Swapping side chains on a minibinder for a DUF4345 protein

How do you get a specific grip on a surface that is mostly grease? The site on this DUF4345 domain-containing protein from Flavobacteriaceae consists largely of helices rich in aromatic and aliphatic side chains, with polar groups scattered among them and in nearby loops. Nonpolar contact offers little directional guidance, while a buried polar group needs a partner to replace the water it loses. Every structure here is a model and every outcome a prediction drawn from it, with nothing measured.

Target sequence: MDFLFDTFLFVTKKDMLFYKNPKYKNLQLTLSAFVVISVSFVYGGNPSVFLPYVFGFDVIDIDLKNILRAIMGLYLAIGGFWVYGICNKNYWESATLINILFMGGLAFGRLVSTLLDGISPQFMVGLILEFMFMLWGIYNLKVYRKNNL

Starting binder, 64 residues: DDPSIADILKIMKAGKAKFVDKIKREVKENGLDNYPTREIIKLGYMILELYDIFIEILEKLEAN

The predicted pose of the binder on its target:
Amino acid sequence: MDFLFDTFLFVTKKDMLFYKNPKYKNLQLTLSAFVVISVSFVYGGNPSVFLPYVFGFDVIDIDLKNILRAIMGLYLAIGGFWVYGICNKNYWESATLINILFMGGLAFGRLVSTLLDGISPQFMVGLILEFMFMLWGIYNLKVYRKNNL
Amino acid sequence: DDPSIADILKIMKAGKAKFVDKIKREVKENGLDNYPTREIIKLGYMILELYDIFIEILEKLEAN
Repeated sequence: MDFLFDTFLFVTKKDMLFYKNPKYKNLQLTLSAFVVISVSFVYGGNPSVFLPYVFGFDVIDIDLKNILRAIMGLYLAIGGFWVYGICNKNYWESATLINILFMGGLAFGRLVSTLLDGISPQFMVGLILEFMFMLWGIYNLKVYRKNNL
Repeated sequence: DDPSIADILKIMKAGKAKFVDKIKREVKENGLDNYPTREIIKLGYMILELYDIFIEILEKLEAN
């Protein structure tokens, strides 16, 4: 959590999100892949140990473990595809579009939970970061897709 | 006023160092013969490997 927050604050303070230099084309996907793959290990590696340690709530129900490990599988697959889009420019646009949908979908789901279930302070940080990464992905798509002409 | 990938690398490397310190604190406070601590250390090594992989990716982005 602290690393993600510190990295995001630094990036936004330096105006990194709106920088047009092609050198930064892959930065959003790189940071997204690091974060999402890391979280996948937390969710599905050993959820009954890792979730209490990282987030402070217990995971006992076998059904909840199954959900968390399914989410790990999804996160690894999508995070792996973002790395592929970094390495292969033919897939960069698809990776960025999926990233926008992924981050936007997560932010939407967290917003719904906030409205119906109440504020979760630790996952409110996630909502903000996911929304900002969605906007960053949209910006990158507008800026760097035109450069393919 | 030109942000650079080198600045992000500095943050990544500092984050890795903080994470190593967090793992060392966990071991110091709870001991290695404790099942939850042993599992947290395994997670820690996986996360440290990710740090190294993504630091290398960022270094390649900076070079290009």

The binder has two helices. Each design is made from the incumbent, meaning the best design so far, and compared with it. Swaps always refer to binder residues.

1. I5->V/L43->F/Y51->F/L58->Y gives a poorer predicted binder. In helix 1, the shorter V5 loses the hold I5 has on target K23 and Y24. In helix 2, F43 keeps the leucine's partners (target F41, V42 and F50), F51 adds target F3 to its contact with F34, and Y58 hydrogen bonds to target T30. The loss at position 5 could outweigh those gains, but the swaps come together and cannot be separated. The start remains the incumbent.

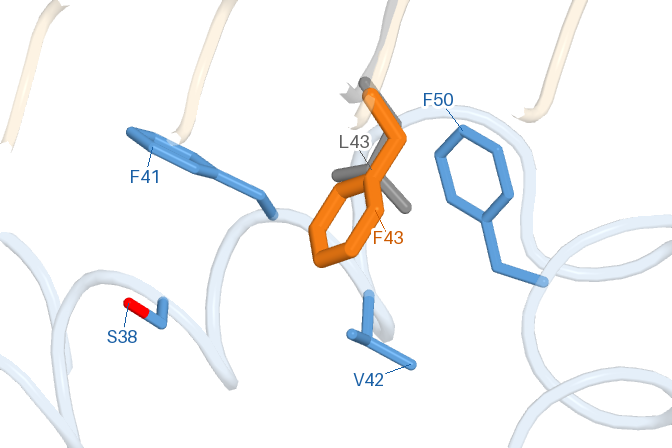
L43->F beside target S38, F41, V42 and F50, with the old side chain gray, the new one orange and target residues blue. Dashes in these pictures mark polar contacts in a single prediction; the description keeps to bonds found in a majority of the models.

2. With E26->F, computed binding is about level. This helix 1 glutamate only grazes target Y53, whereas the phenylalanine rests against it. Meanwhile binder I47 loses target S38 and F41, so the added contact may be offset elsewhere. The swap is not kept.

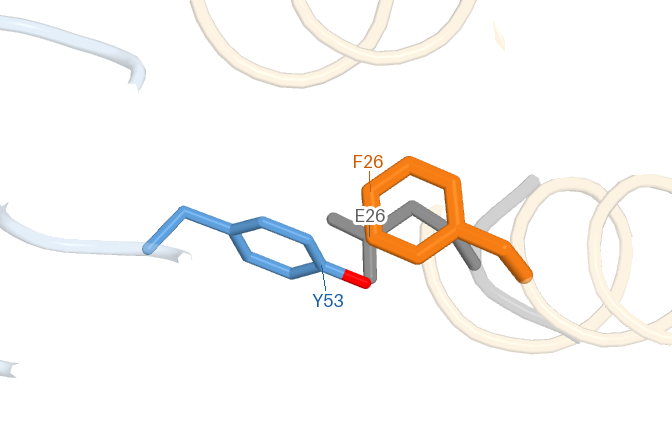
E26->F next to target Y53.

3. P3->V/K22->R/L43->Q/I47->V is expected to hurt badly, and no reliable complex emerges. In the incumbent, P3 in the opening loop touches target K14, and K22 lies against target Y53. L43 and I47 in helix 2 together cover target S38, F41, V42 and F50. Making one polar and shortening the other plausibly weakens this oily patch, though there is no dependable structure to check.

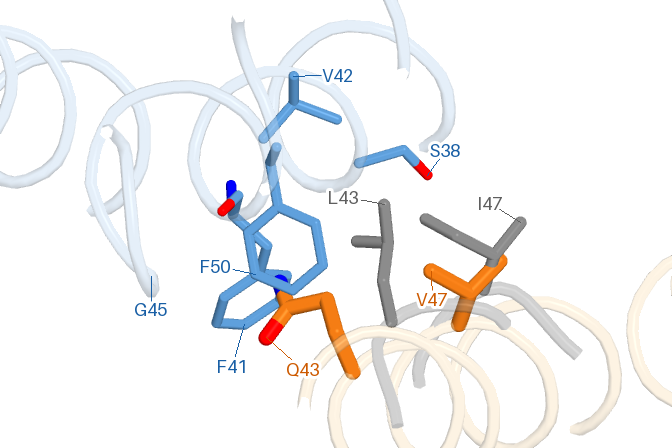
L43->Q and I47->V with target S38, F41, V42 and F50.

4. M46->F makes a better predicted binder. The methionine, in helix 2, meets only target F41, while the ring reaches target I37 as well. A flat, less flexible side chain probably suits the aromatic surface here, enough to make up for binder I47 losing its own contact with F41. This design becomes the incumbent.

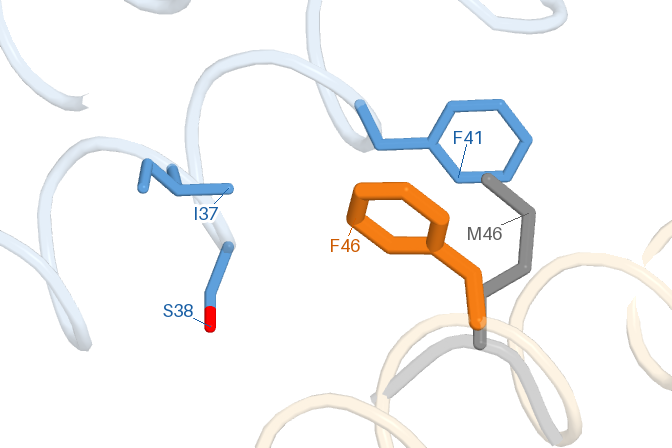
M46->F alongside target I37, S38 and F41.

5. A14->S leaves computed binding essentially unchanged. Neither side chain at this helix 1 position makes lasting contact with the target, so the new hydroxyl has little to gain or disturb at the interface. A14 stays.

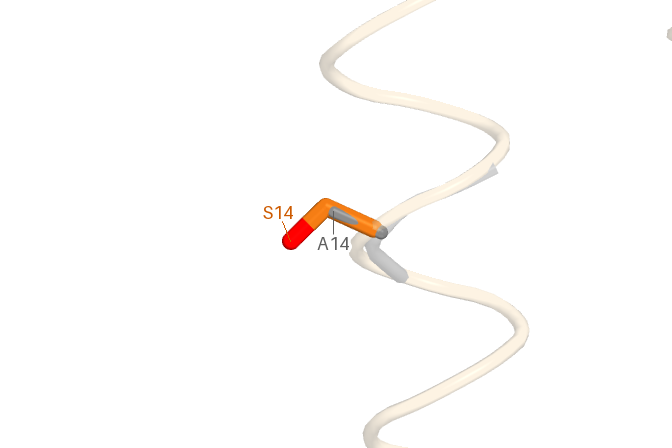
A14->S, with no target residue near enough to draw.

6. After L58->Q, computed binding goes down sharply. The leucine, late in helix 2, sits against target T30, but the glutamine hardly reaches it and the binder shifts position. Binder I5 loses target Y24, K22 loses target Y53 and I47 loses target S38, although E26 gains a hydrogen bond to Y53. In this setting the amide seems to give up nonpolar contact without finding a polar partner. The swap is dropped.

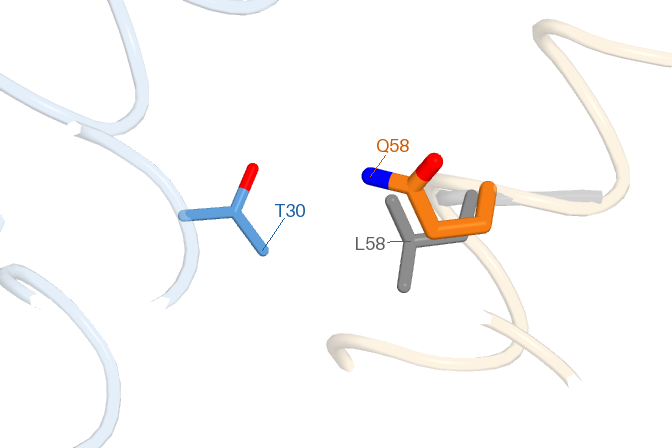
L58->Q near target T30, with the old binder laid onto the new pose.

7. I11->T/K22->R/L50->F/N64->L is far inferior by the score, and the binder cannot be placed with confidence. In the incumbent, I11 contacts target F3 and F10, K22 meets target Y53, and the terminal N64 just brushes target K23. L50 lies against target F34, I37 and S38 from the middle of helix 2. A ring might crowd that spot, and threonine offers less nonpolar surface than I11, but neither explanation is tested alone.

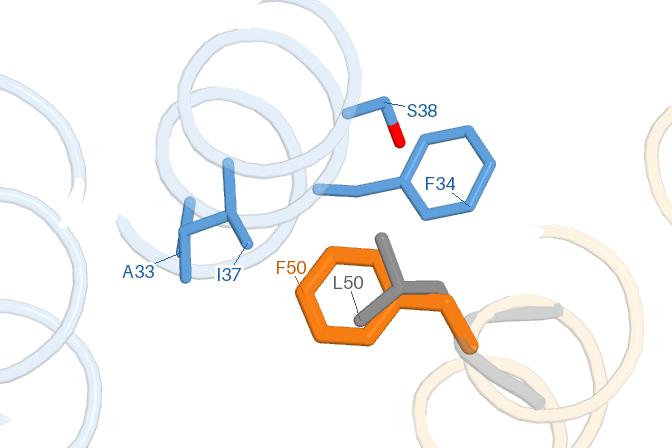
L50->F among target A33, F34, I37 and S38.

8. K16->Y is expected to help. Neither residue at this helix 1 position shows steady target contact in this comparison, but the binder settles differently. The backbone of binder D2 now hydrogen bonds to target K23, and I5 trades K23 for target N26 and L27. Binder M12 loses target F34, and K22 loses target Y53. The benefit may come from this reseating, though the contacts do not show how tyrosine causes it. Y16 joins F46 in the new incumbent.

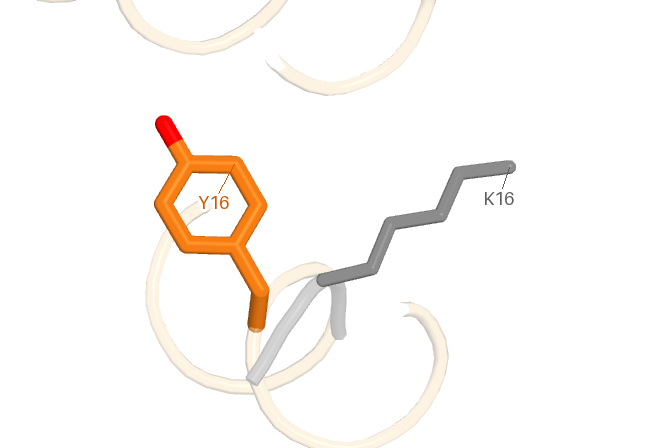
K16->Y, with no target residue close enough to be shown.

9. For F19->K/I23->F/L32->K/L58->Q, computed binding goes up. In helix 1, K19 forms a salt bridge with target D6 where phenylalanine has no steady partner, and F23 lies against target Y53, which isoleucine only skims. Loop position 32 stays off the interface. Binder I8 and I11 also pick up target F10. Q58, so costly to the prediction in design 6, now both touches target T30 and hydrogen bonds to it, suggesting that its value depends on how the binder is seated. No single swap can take the credit, and all four carry forward.

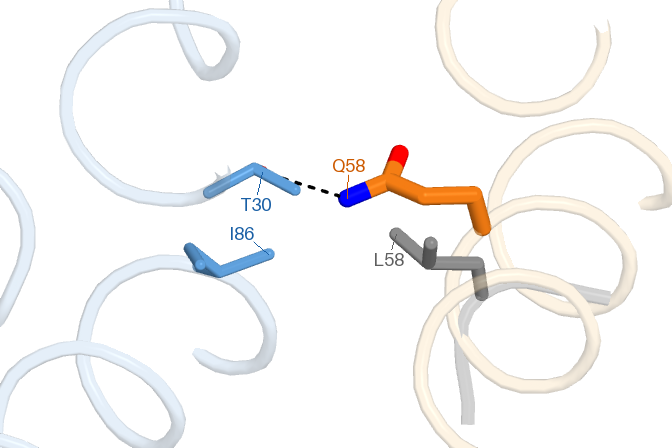
L58->Q with target T30 and I86.

10. F23->L makes no clear difference to predicted binding. Leucine keeps only a glancing contact with target Y53, and binder I11 loses target F10. The ring at position 23 therefore looks dispensable, which argues against it being the main source of the previous gain. The incumbent keeps F23.

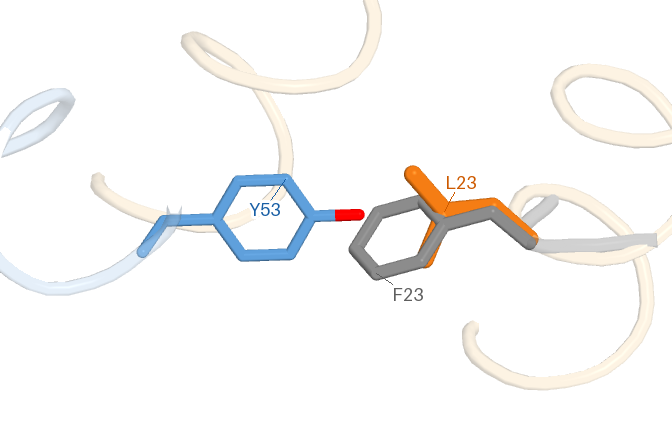
F23->L beside target Y53.

11. I40->V/L43->F/F46->D/F54->Y produces a much poorer predicted binder. All four lie in helix 2. D46 abandons target F41, and a carboxylate is an unlikely match for that nonpolar face. V40 exchanges target V49 for F50, F43 adds target V42, and Y54 gains hydrogen bonds to the backbone of target A33 and F34. Over in helix 1, the K19 salt bridge and the I8 and I11 contacts with target F10 disappear. D46 is a reasonable suspect, but the damage is spread widely.

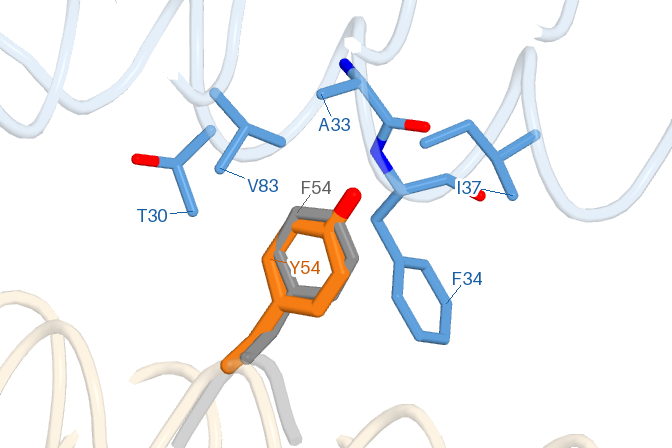
F54->Y among target T30, A33, F34, I37 and V83.

12. I5->Q/K19->Y/F46->M/L50->N is expected to hurt a great deal. Q5 hydrogen bonds to target T30 and the backbone of target K23 and L27, while N50 bonds to target S38 and the F34 backbone but loses I37. Y19 trades the salt bridge with target D6 for a hydrogen bond to target Y53. M46 still touches target F41, though it reverses the swap from design 4. The new hydrogen bonds may not repay the cost of taking amides out of water and setting them where aliphatic side chains fit.

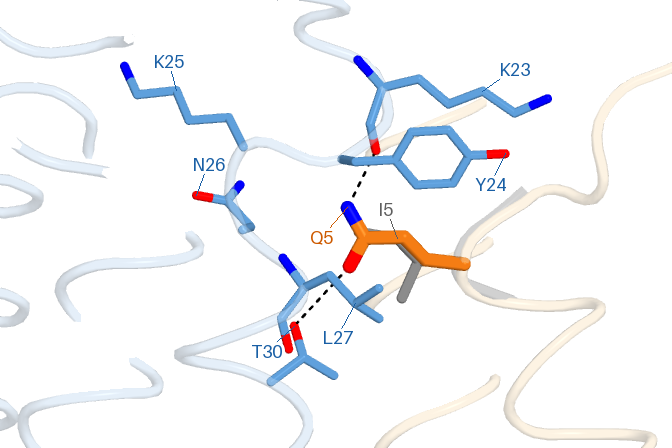
I5->Q with target K23, Y24, N26, L27 and T30.

13. L9->F is neither superior nor inferior by the score. The helix 1 leucine touches target T30, and the ring extends that contact to target L31 and F34. There is evidently room for it, but the contacts do not explain why wider coverage brings no predicted gain. L9 is retained.

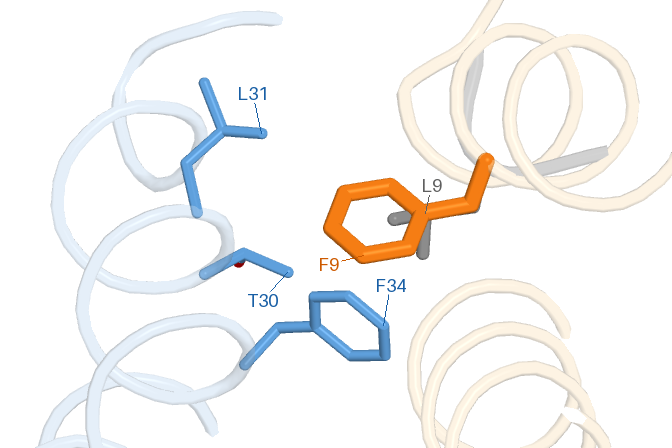
L9->F against target T30, L31 and F34.

14. Computed binding holds steady with D2->E. This residue in the opening loop keeps its backbone hydrogen bond to target K23, and the longer side chain adds one to target N21. A bond between loops probably competes with water and is worth little. The incumbent stands.

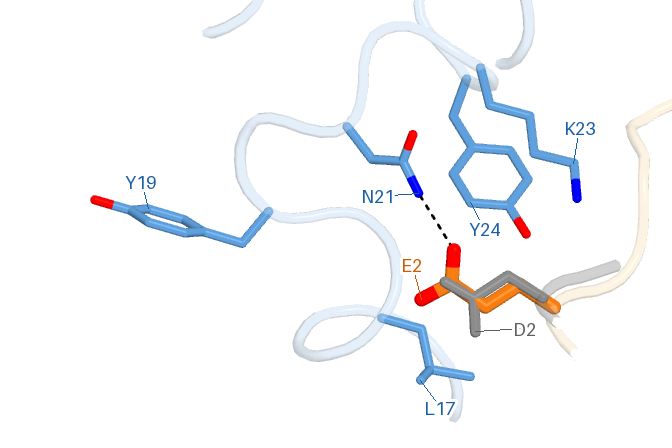
D2->E near target N21, K23 and Y24.

15. F23->M/Y35->F/E39->K/F54->K sends computed binding far down, leaving no trustworthy pose. In the incumbent, Y35 and E39 both hydrogen bond to target N46, and these swaps remove the hydroxyl of one and reverse the charge of the other. K54 puts a charge where phenylalanine nestles against target A33, F34 and V83. Either disruption could be serious. Losing the ring that meets target Y53 seems less likely to matter, given design 10.

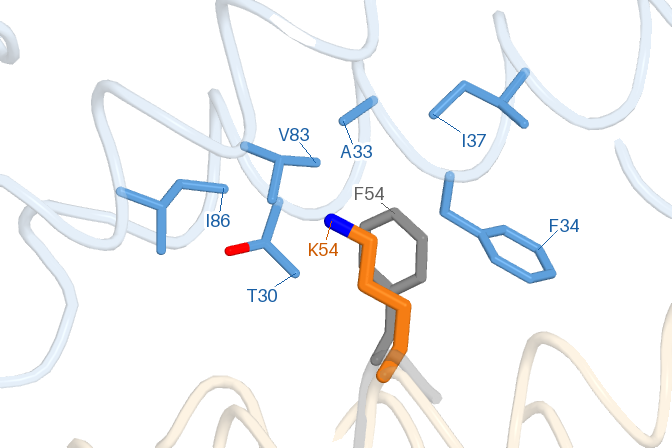
F54->K near target A33, F34 and V83, with the variant laid onto the earlier design's pose.

16. I5->L/I8->V/K19->R/I40->F is a far poorer predicted binder than the incumbent. L5 keeps target L27 and T30 but lets go of Y24 and N26. V8 loses target F10, Y24 and L27, R19 fails to keep the salt bridge with target D6, and F40 holds target Y53 but not V49. Binder L9 and I11 lose contacts too. Although the helix 1 swaps are chemically conservative, together they appear to loosen that helix, suggesting that length and branching matter here.

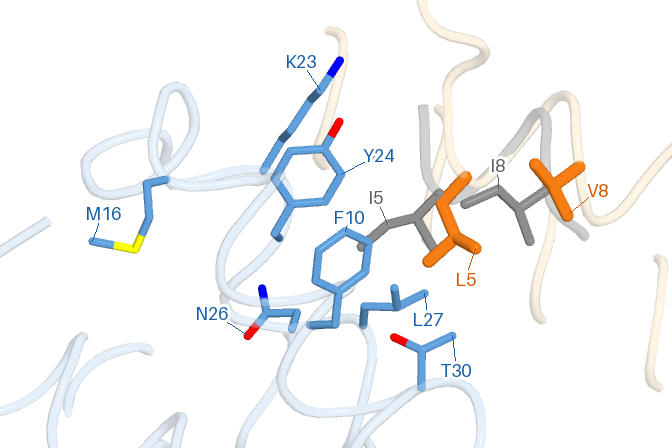
I5->L and I8->V with target F10, Y24, N26, L27 and T30.

17. F46->H is expected neither to help nor to hurt. Histidine stays against target F41, and nearby binder L43 and L50 gain target V42 and F41, respectively. Taken with design 4, this suggests that a flat ring counts for more at position 46 than hydrophobicity alone. F46 remains in place.

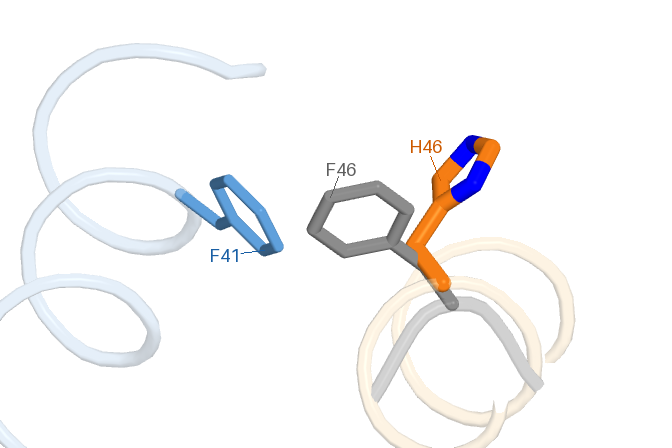
F46->H next to target F41.

18. L43->E/Y51->K/F54->L/Q58->K comes out greatly inferior by the score, with no convincing placement of the binder. Charges now line helix 2 where L43 meets target F50, Y51 meets target F34 and Q58 bonds to target T30. The ring against target A33, F34 and V83 also becomes a smaller leucine. Burying charges on this largely uncharged surface is the likely problem, though the individual costs are unknown.

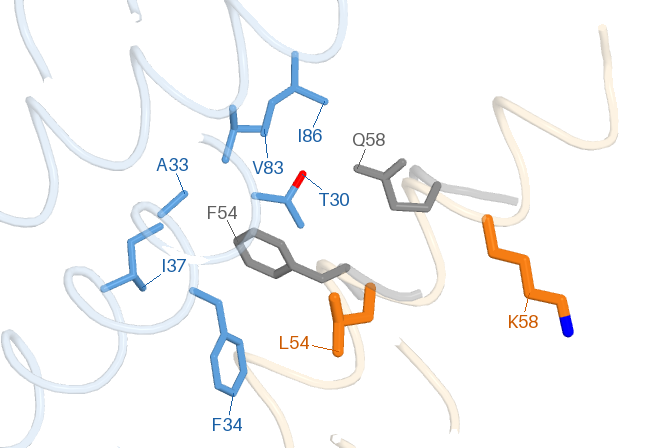
F54->L and Q58->K near target T30, A33, F34, V83 and I86, with the variant laid onto the earlier design's pose.

The best overall is design 9, which carries K16->Y/F19->K/I23->F/L32->K/M46->F/L58->Q. It is a far better predicted binder than the start and has a confidently modeled interface, in which Y16 does touch target F3.

Final binder: DDPSIADILKIMKAGYAKKVDKFKREVKENGKDNYPTREIIKLGYFILELYDIFIEIQEKLEAN

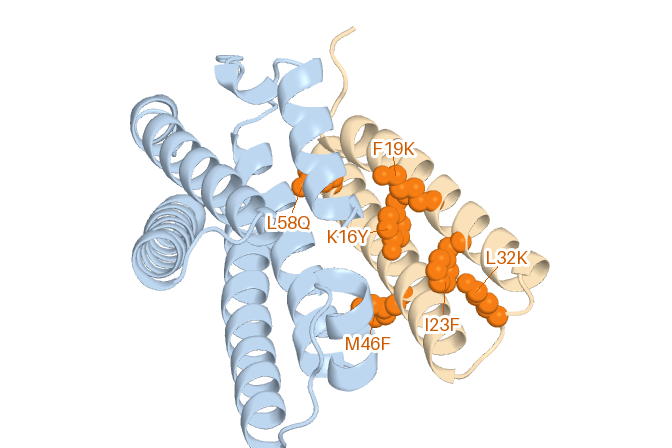
The whole final complex, with the target pale blue, the binder pale orange and side chains that differ from the start as orange spheres.

So what does this target want? The predictions favor a mostly nonpolar helix 2, with I40 against target V49 and Y53, L43 against target F50, L50 and Y51 against target F34, and F54 against target A33, F34 and V83. Position 46 does best with a ring facing target F41, either phenylalanine or histidine. In helix 1, they favor isoleucines at 5 and 8 around target Y24 and L27, I11 by target F10, and tyrosine at 16, whose benefit may be indirect. The evidence for 16 and 46 comes from single swaps, while the rest relies on contacts and grouped swaps.

The favored polar residues have specific partners: K19 with target D6, Y35 and E39 with target N46, and Q58 with target T30. Glutamine at 58 is a risk unless the pose lets it form that bond. The predictions argue against charges or amides on the nonpolar core of helix 2 and against trimming the helix 1 isoleucines. Extra rings at 9 or 26 and an added hydrogen bond at 2 bring no computed gain, so a new contact alone is not enough reason to keep a swap.